# Varying a nanobody against ApaG

The target is the bacterial protein ApaG: MPQSEATTRGVRVHVSSEYSPAHSEPSRREWFFLYTVTIGNEGDRTVQLLQRHWVITDATGHIEEVRGPGVVGQQPVLRPGESFEYTSGCPLKTPFGSMHGSYQMLLDGGELFEAEIASFALSEPSTEH

The starting nanobody, numbered sequentially rather than by an antibody scheme, is: EVQVVESGGGLVQPGGSLRLSCAASGFSPRAIIVDVGWYRQAPGNQHERVAIISLRGRTQYPDSVKGRFTISRDNAKNTGYLQMNSLKSEDTAVYYCATQLLLVSGKHETYWGQGTQVTVSS

Backbone model:
């Protein structure tokens, strides 16, 4: 199961991805990948997630970027020790790809910083005979 | 049209048990249920989340129900469940299911049921 993890100023971002065969249709060149993000505040100050930025690369090298407010319709506020988990999906036209990006975080007191989302793979599992 | 339907409510004595069901239907077969949550509201109170389960099976409960309530899901049936044991009079409320869908576009939509009454009374 492809995974990634990075910590930026106490904000830990862990992602794992999974191919969804039930929601994919390879004969139509449609591959659907689930990814689950866990965002933990390991720092000593309250943070709020304001915006997301994703960079999605498919197997041909085509790049798509996604920017928007929050995640899953929310801008979670995380006190020290709190975490937030969500699952989303990424459609690709290839059986492989990758994602990385950042979350814009607001510290108590008004400072902004970017929490890294380390690169992780999106891949259809292989089977050997 | 997307529908979320709760069932399994009723009248039960203190110390009893109930199992609520939350069935989701009417959405694209390519949409995915990612989160299922149970909420309750008693007269004069704010809504309280009593359980949530993620697509990967992680669960969370507030202290008021921890150890007594168990959320589960059957992804093949698009159905969530809330097993409520050792019921108390303060558990009396209307219970609502919230189902969060992930669309193939990558967008999320949340749908609520109409509620099912749970009454714990001797």
């Amino acid at each position: 199961m492809p995974q990634s993890e990075a910590t930026t100023r106490g904000v830990r971002v862990h992602v794992s991805s999974e191919y969804s065969p039930a929601h994919s249709e390879p004969s139509r060149r449609e591959w659907f990948f689930l990814y689950t993000v866990t965002i933990g505040n390991e720092g000593d100050r309250t943070v709020q997630l304001l915006q997301r930025h994703w960079v999605i690369t498919d197997a041909t090298g085509h790049i798509e970027e996604v920017r928007g407010p929050g995640v899953v319709g929310q801008q979670p506020v995380l006190r020290p020790g709190e975490s937030f988990e969500y699952t989303s999906g990424c459609p690709l036209k290839t059986p492989f790809g990758s994602m990385h990006g950042s979350y814009q975080m607001l510290l108590d007191g008004g400072e902004l910083f970017e929490a890294e989302i380390a690169s992780f793979a999106l891949s259809e599992p292989s089977t050997e005979h | 049209e997307v529908q979320v339907v709760e069932s399994g409510g009723g009248l039960v004595q203190p110390g009893g048990s109930l199992r609520l069901s939350c069935a989701a239907s009417g959405f694209s077969p390519r949409a995915i249920i990612v989160d299922v949550g149970w909420y309750r509201q008693a007269p004069g109170n704010q809504h309280e989340r009593v359980a949530i389960i993620s697509l990967r099976g992680r669960t969370q409960y507030p202290d008021s129900v921890k150890g007594r309530f168990t959320i589960s899901r059957d992804n093949a049936k698009n159905t969530g469940y809330l097993q409520m044991n050792s019921l108390k009079s303060e558990d009396t409320a209307v219970y609502y299911c919230a189902t969060q869908l992930l669309l193939v576009s990558g967008k999320h939509e949340t749908y609520w049921g109409q509620g099912t009454q749970v009454t714990v009374s001797s």

All structures and binding effects here are computed predictions, not experimental measurements.

## CDR1 and CDR2

What does A31V+R58A do, when binder A31 grazes target H23 and binder R58 lies against target E85 in a salt bridge? Predicted affinity rises sharply, and this becomes the working design. V31 still only grazes H23, while A58 rests on E85 without the charge pairing. Elsewhere, binder R49 gains a hydrogen bond to target Q74, binder L55 meets target T87, and binder D63 forms a salt bridge with target R79. Removing the long arginine may let the nanobody settle differently, but neither mutation can take the credit alone.

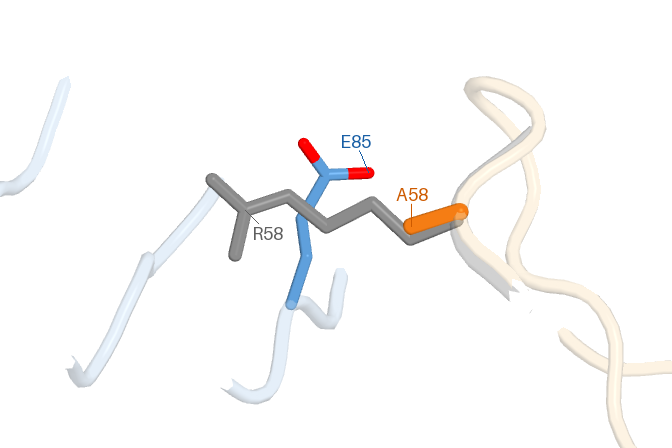
R58A beside target E85, with the old binder laid onto the new pose, the old side chain gray, the new one orange and the target blue. The close-ups each come from a single predicted structure, whose polar contacts are dashed; the text counts only contacts that most of the models share.

How does R56H fare, given that binder R56 leans on target T36 and hydrogen-bonds to it? It underperforms in silico, so R56 stays. The histidine still touches T36 and bonds to target E18 instead, but binder L55 and Q100 lose their packing against target T87 and V72. Those losses may outweigh the polar contacts gained elsewhere.

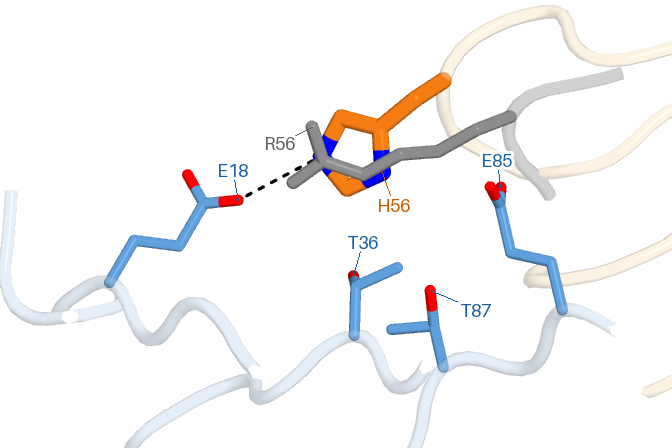
R56H with target E18, T36, E85 and T87.

Binder L55 sits against target T87, so what follows from L55S? The modelled interaction gets much weaker, and leucine is kept. Serine hardly reaches T87, and is probably too short and polar to cover the threonine's methyl group.

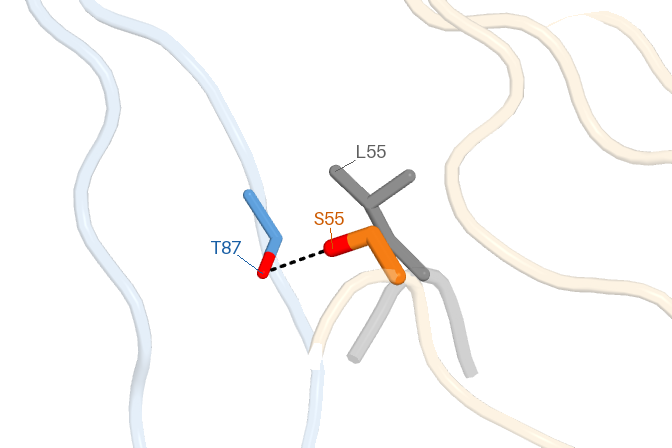
L55S next to target T87.

## CDR3 near target F32 and V72

What happens with L102D, at a binder leucine nestled against target F32, S88 and G89? Predicted affinity falls steeply, and the mutation is dropped. No reliable pose emerges, so there are no new contacts to read. A likely cause is the cost of pulling a charged group out of water to face an aromatic ring.

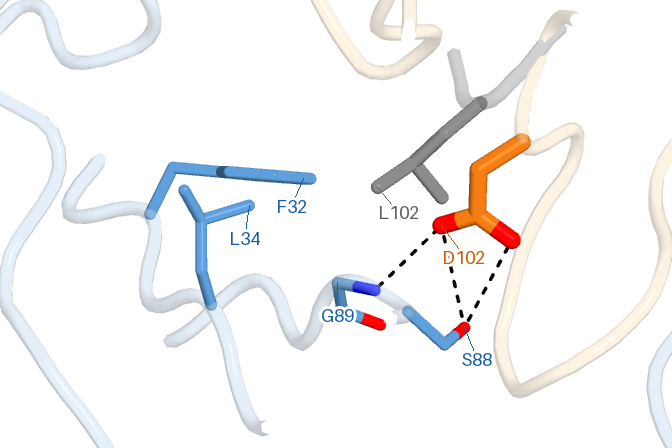
L102D among target F32, L34, S88 and G89.

And Q100A, where the binder's glutamine touches target V72 and hydrogen-bonds to its backbone? This variant outperforms the working design in silico and replaces it. Alanine makes no consistent contact with the target, so the contacts do not explain the gain. A hydrogen bond seen in a model is not necessarily worth keeping.

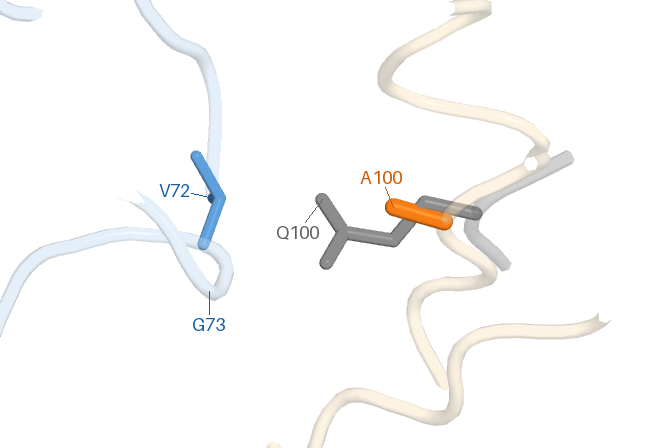
Q100A near target V72 and G73.

Binder S105 only brushes target P91, so what does S105Y bring? The modelled interaction weakens greatly, and serine remains. The tyrosine lies against target I56, V66, C90 and P91, with hydrogen bonds from its backbone to target R52 and G89. Meanwhile, binder V104 moves from target H23 to F32, G89 and P91, and binder H108 stops packing against target S88. The ring seems to win its contacts through a costly rearrangement of the loop.

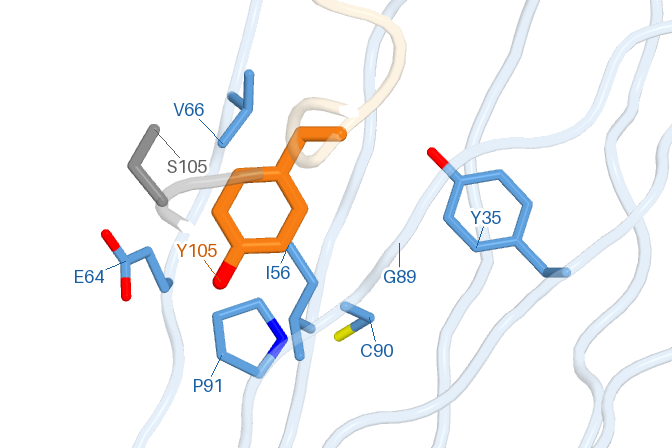
S105Y, with the old binder laid onto the new pose, amid target residues including I56, V66, C90 and P91.

## Across the three loops

What comes of R30Q+L55Q, which replaces the binder's salt-bridge partner for target E30 and its leucine on target T87? The pair underperforms by a wide margin in silico and is set aside. Q30 merely skims target A22 and H23, and Q55 scarcely meets T87. The earlier L55S result suggests that losing leucine contributes, but this step cannot separate the two effects.

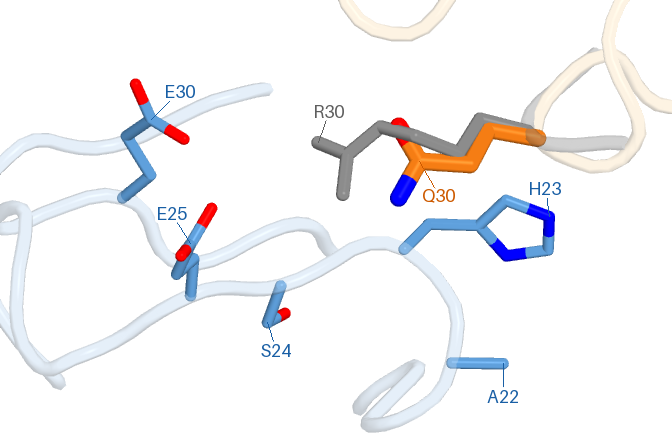
R30Q with target A22, H23, S24, E25 and E30.

Binder G106 lies lightly against target F32, S88, G89 and P91, so how is G106E received? Predicted affinity drops a long way, and glycine stays. The complex cannot be modelled with confidence, but a long, charged side chain plausibly lacks room here.

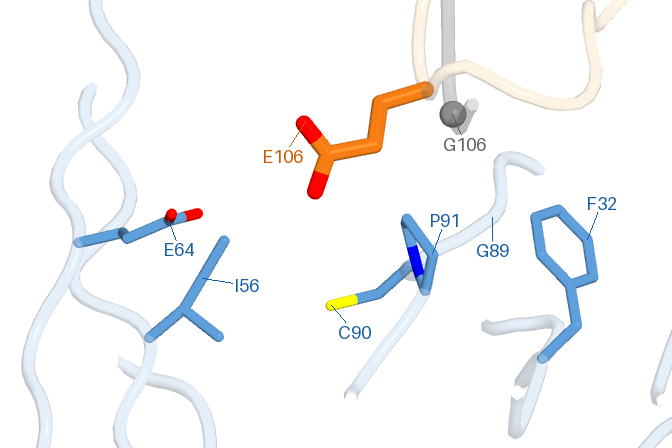
G106E with target residues including F32, E64, G89 and P91.

What about G106I, which offers a hydrophobic side chain to the same target patch? It too falls far short of the working design in silico, again without a dependable pose. Since isoleucine is uncharged, bulk or the loss of glycine's backbone freedom is a likelier shared cause than charge.

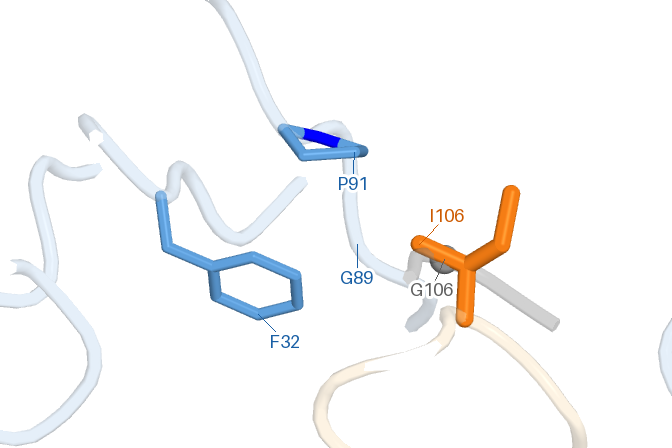
G106I beside target F32, G89 and P91.

Where does D35Q lead, starting from a binder aspartate that just reaches target V72? The modelled interaction gets much stronger, and the mutation joins the working design. Q35 fits against target V72 and Q74 and hydrogen-bonds to the latter. Binder R30 also gains a backbone hydrogen bond to target H23, and binder I52 meets target F84. Glutamine's extra length probably helps it reach Q74, and a neutral amide is easier to bury than a carboxylate.

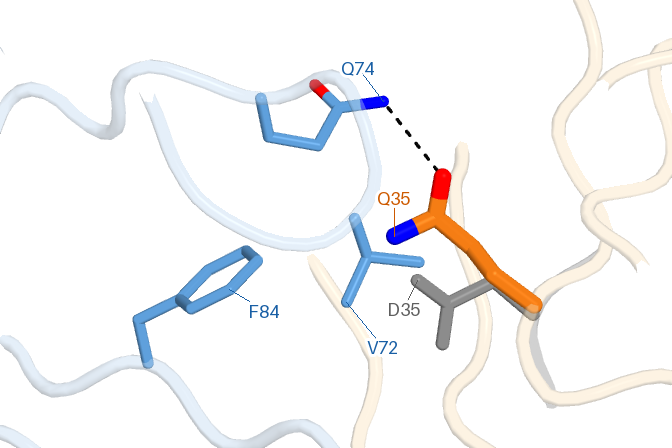
D35Q with target V72, Q74 and F84.

Binder S54 hydrogen-bonds to target E85, so what does the added methyl group of S54T do? Predicted affinity falls heavily, and serine is retained. Threonine keeps the bond and presses against E85, but binder R30 loses some contact with target H23, as does binder Q35 with target Q74. The branched side chain may nudge the nanobody out of its fit elsewhere.

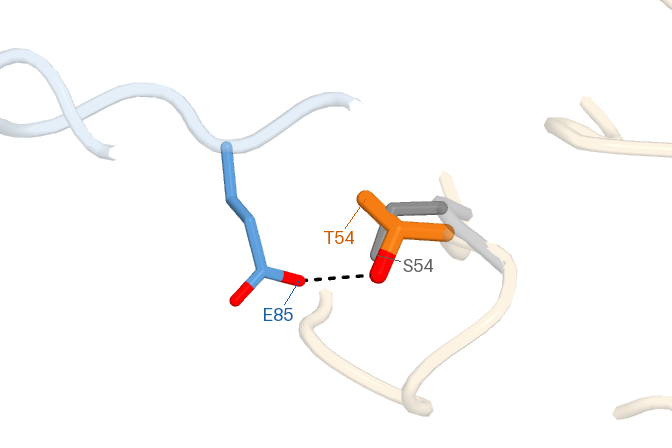
S54T facing target E85.

## CDR3 along target S88 to P91

How does S105E compare with the binder's serine and its glancing contact with target P91? It underperforms in silico and is not kept. Glutamate only skirts target F32 and P91, while binder Q35 and Q60 lose packing against target Q74 and F84. Taken with S105Y, this suggests that a small residue suits the position.

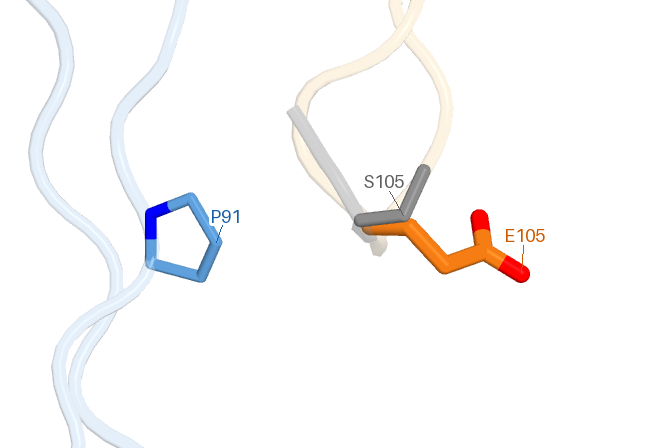
S105E near target P91.

What of G106S, a modest addition where the binder's glycine grazes target F32, S88, G89 and P91? The modelled interaction gets weaker, so glycine remains. Serine sits more snugly on F32, G89 and P91, but target Q74 loses its packing with binder Q35 and its hydrogen bond with binder Y39. Even a small side chain may disturb the wider fit, though the penalty is milder than for the larger ones.

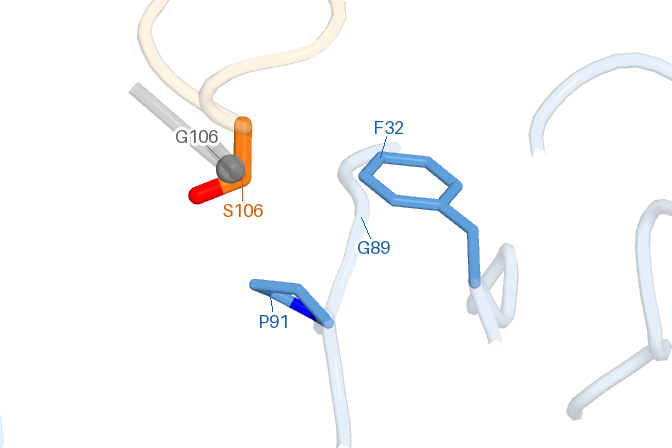
G106S against target F32, G89 and P91.

How does G106E behave at that same lightly touched patch, now that the binder carries Q35? Once more, predicted affinity falls sharply and the working design stands. This time there is a pose, in which E106 forms a salt bridge with target R52 and a backbone-to-backbone hydrogen bond with target G89. The same Q74 contacts disappear as with serine, and the new charge pair apparently cannot compensate.

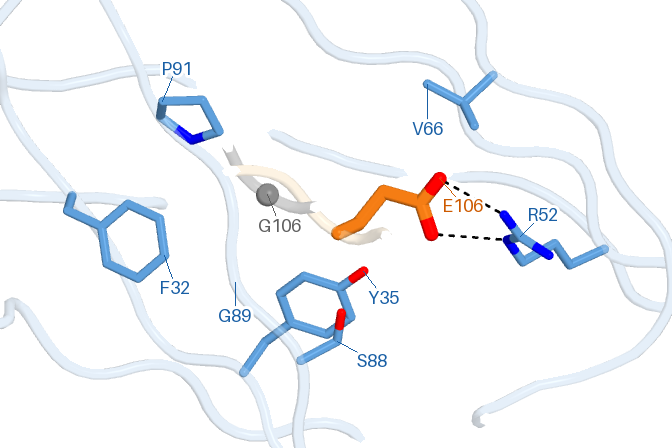
G106E with target residues including F32, R52, G89 and P91.

Binder H108 rests on target V72 and hydrogen-bonds to target S88, so what is the effect of H108L? Predicted affinity is essentially unchanged, and histidine stays. Leucine keeps the V72 contact without the S88 bond, and binder Q35 gains a hydrogen bond to the V72 backbone. Either the lost bond matters little or the new one offsets it.

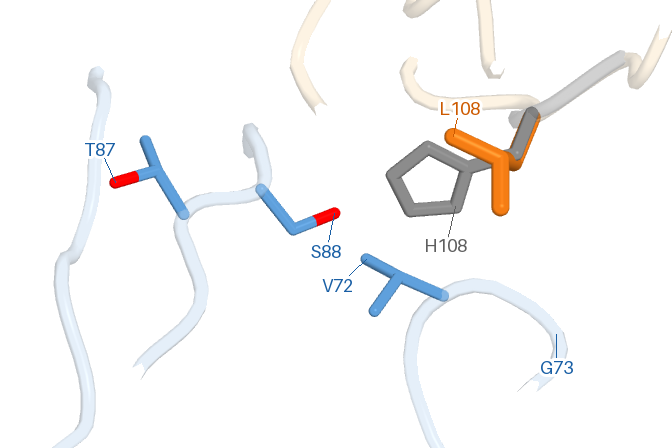
H108L with target V72, G73, T87 and S88.

What does L102S do in place of the binder's leucine on target F32, S88 and G89? The modelled interaction becomes far weaker, and leucine is kept. Serine makes only faint contact with that patch, and binder R30 loses its hold on target H23 while pairing with target E25. Since both neutral serine and charged aspartate fare poorly, leucine's hydrophobic bulk is probably what counts.

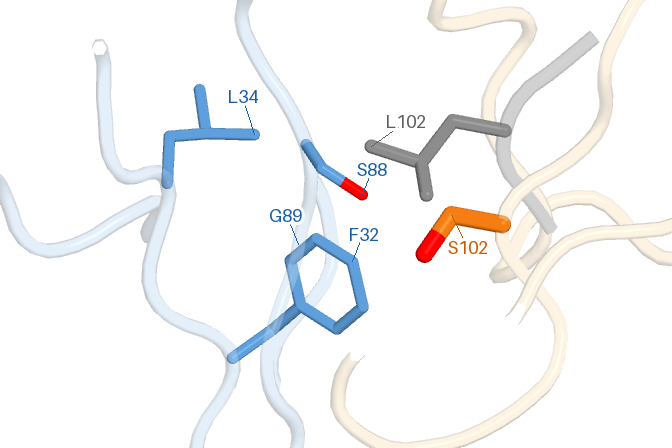
L102S among target F32, L34, S88 and G89.

## The whole interface

The best design carries A31V+D35Q+R58A+Q100A and far outperforms the start in silico, with a confidently predicted interface.

Its sequence is: EVQVVESGGGLVQPGGSLRLSCAASGFSPRVIIVQVGWYRQAPGNQHERVAIISLRGATQYPDSVKGRFTISRDNAKNTGYLQMNSLKSEDTAVYYCATALLLVSGKHETYWGQGTQVTVSS

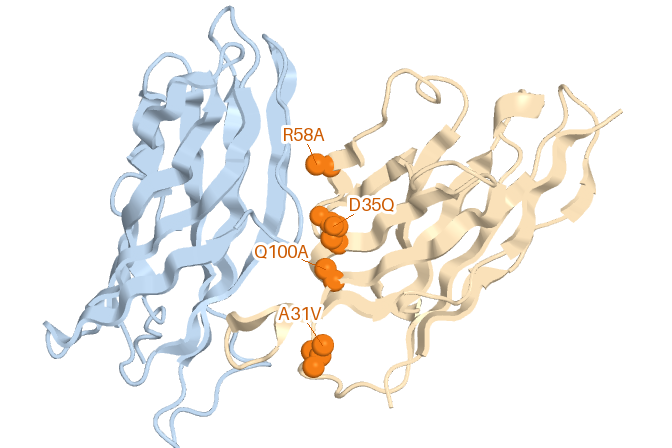
The final complex, with the target pale blue, the binder pale orange and side chains that differ from the start as orange spheres.

For this face of ApaG, the predictions favor hydrophobic side chains at two binder positions: L102 against target F32, S88 and G89, and L55 against target T87. They also favor a neutral glutamine at binder position 35, joining binder Y39 and R49 in hydrogen bonding to target Q74. Several variants with lower predicted affinity loosen that cluster.

Elsewhere on the binder, the predictions lean toward small residues: serine at 54 to bond with target E85, alanine at 100, serine at 105 and glycine at 106. V31 and A58 are supported only as a pair, and position 108 accepts histidine or leucine against target V72. The changes to avoid are polar replacements for L55 or L102, branching at 54, and added bulk at 105 or 106, even when the larger residue makes new contacts of its own.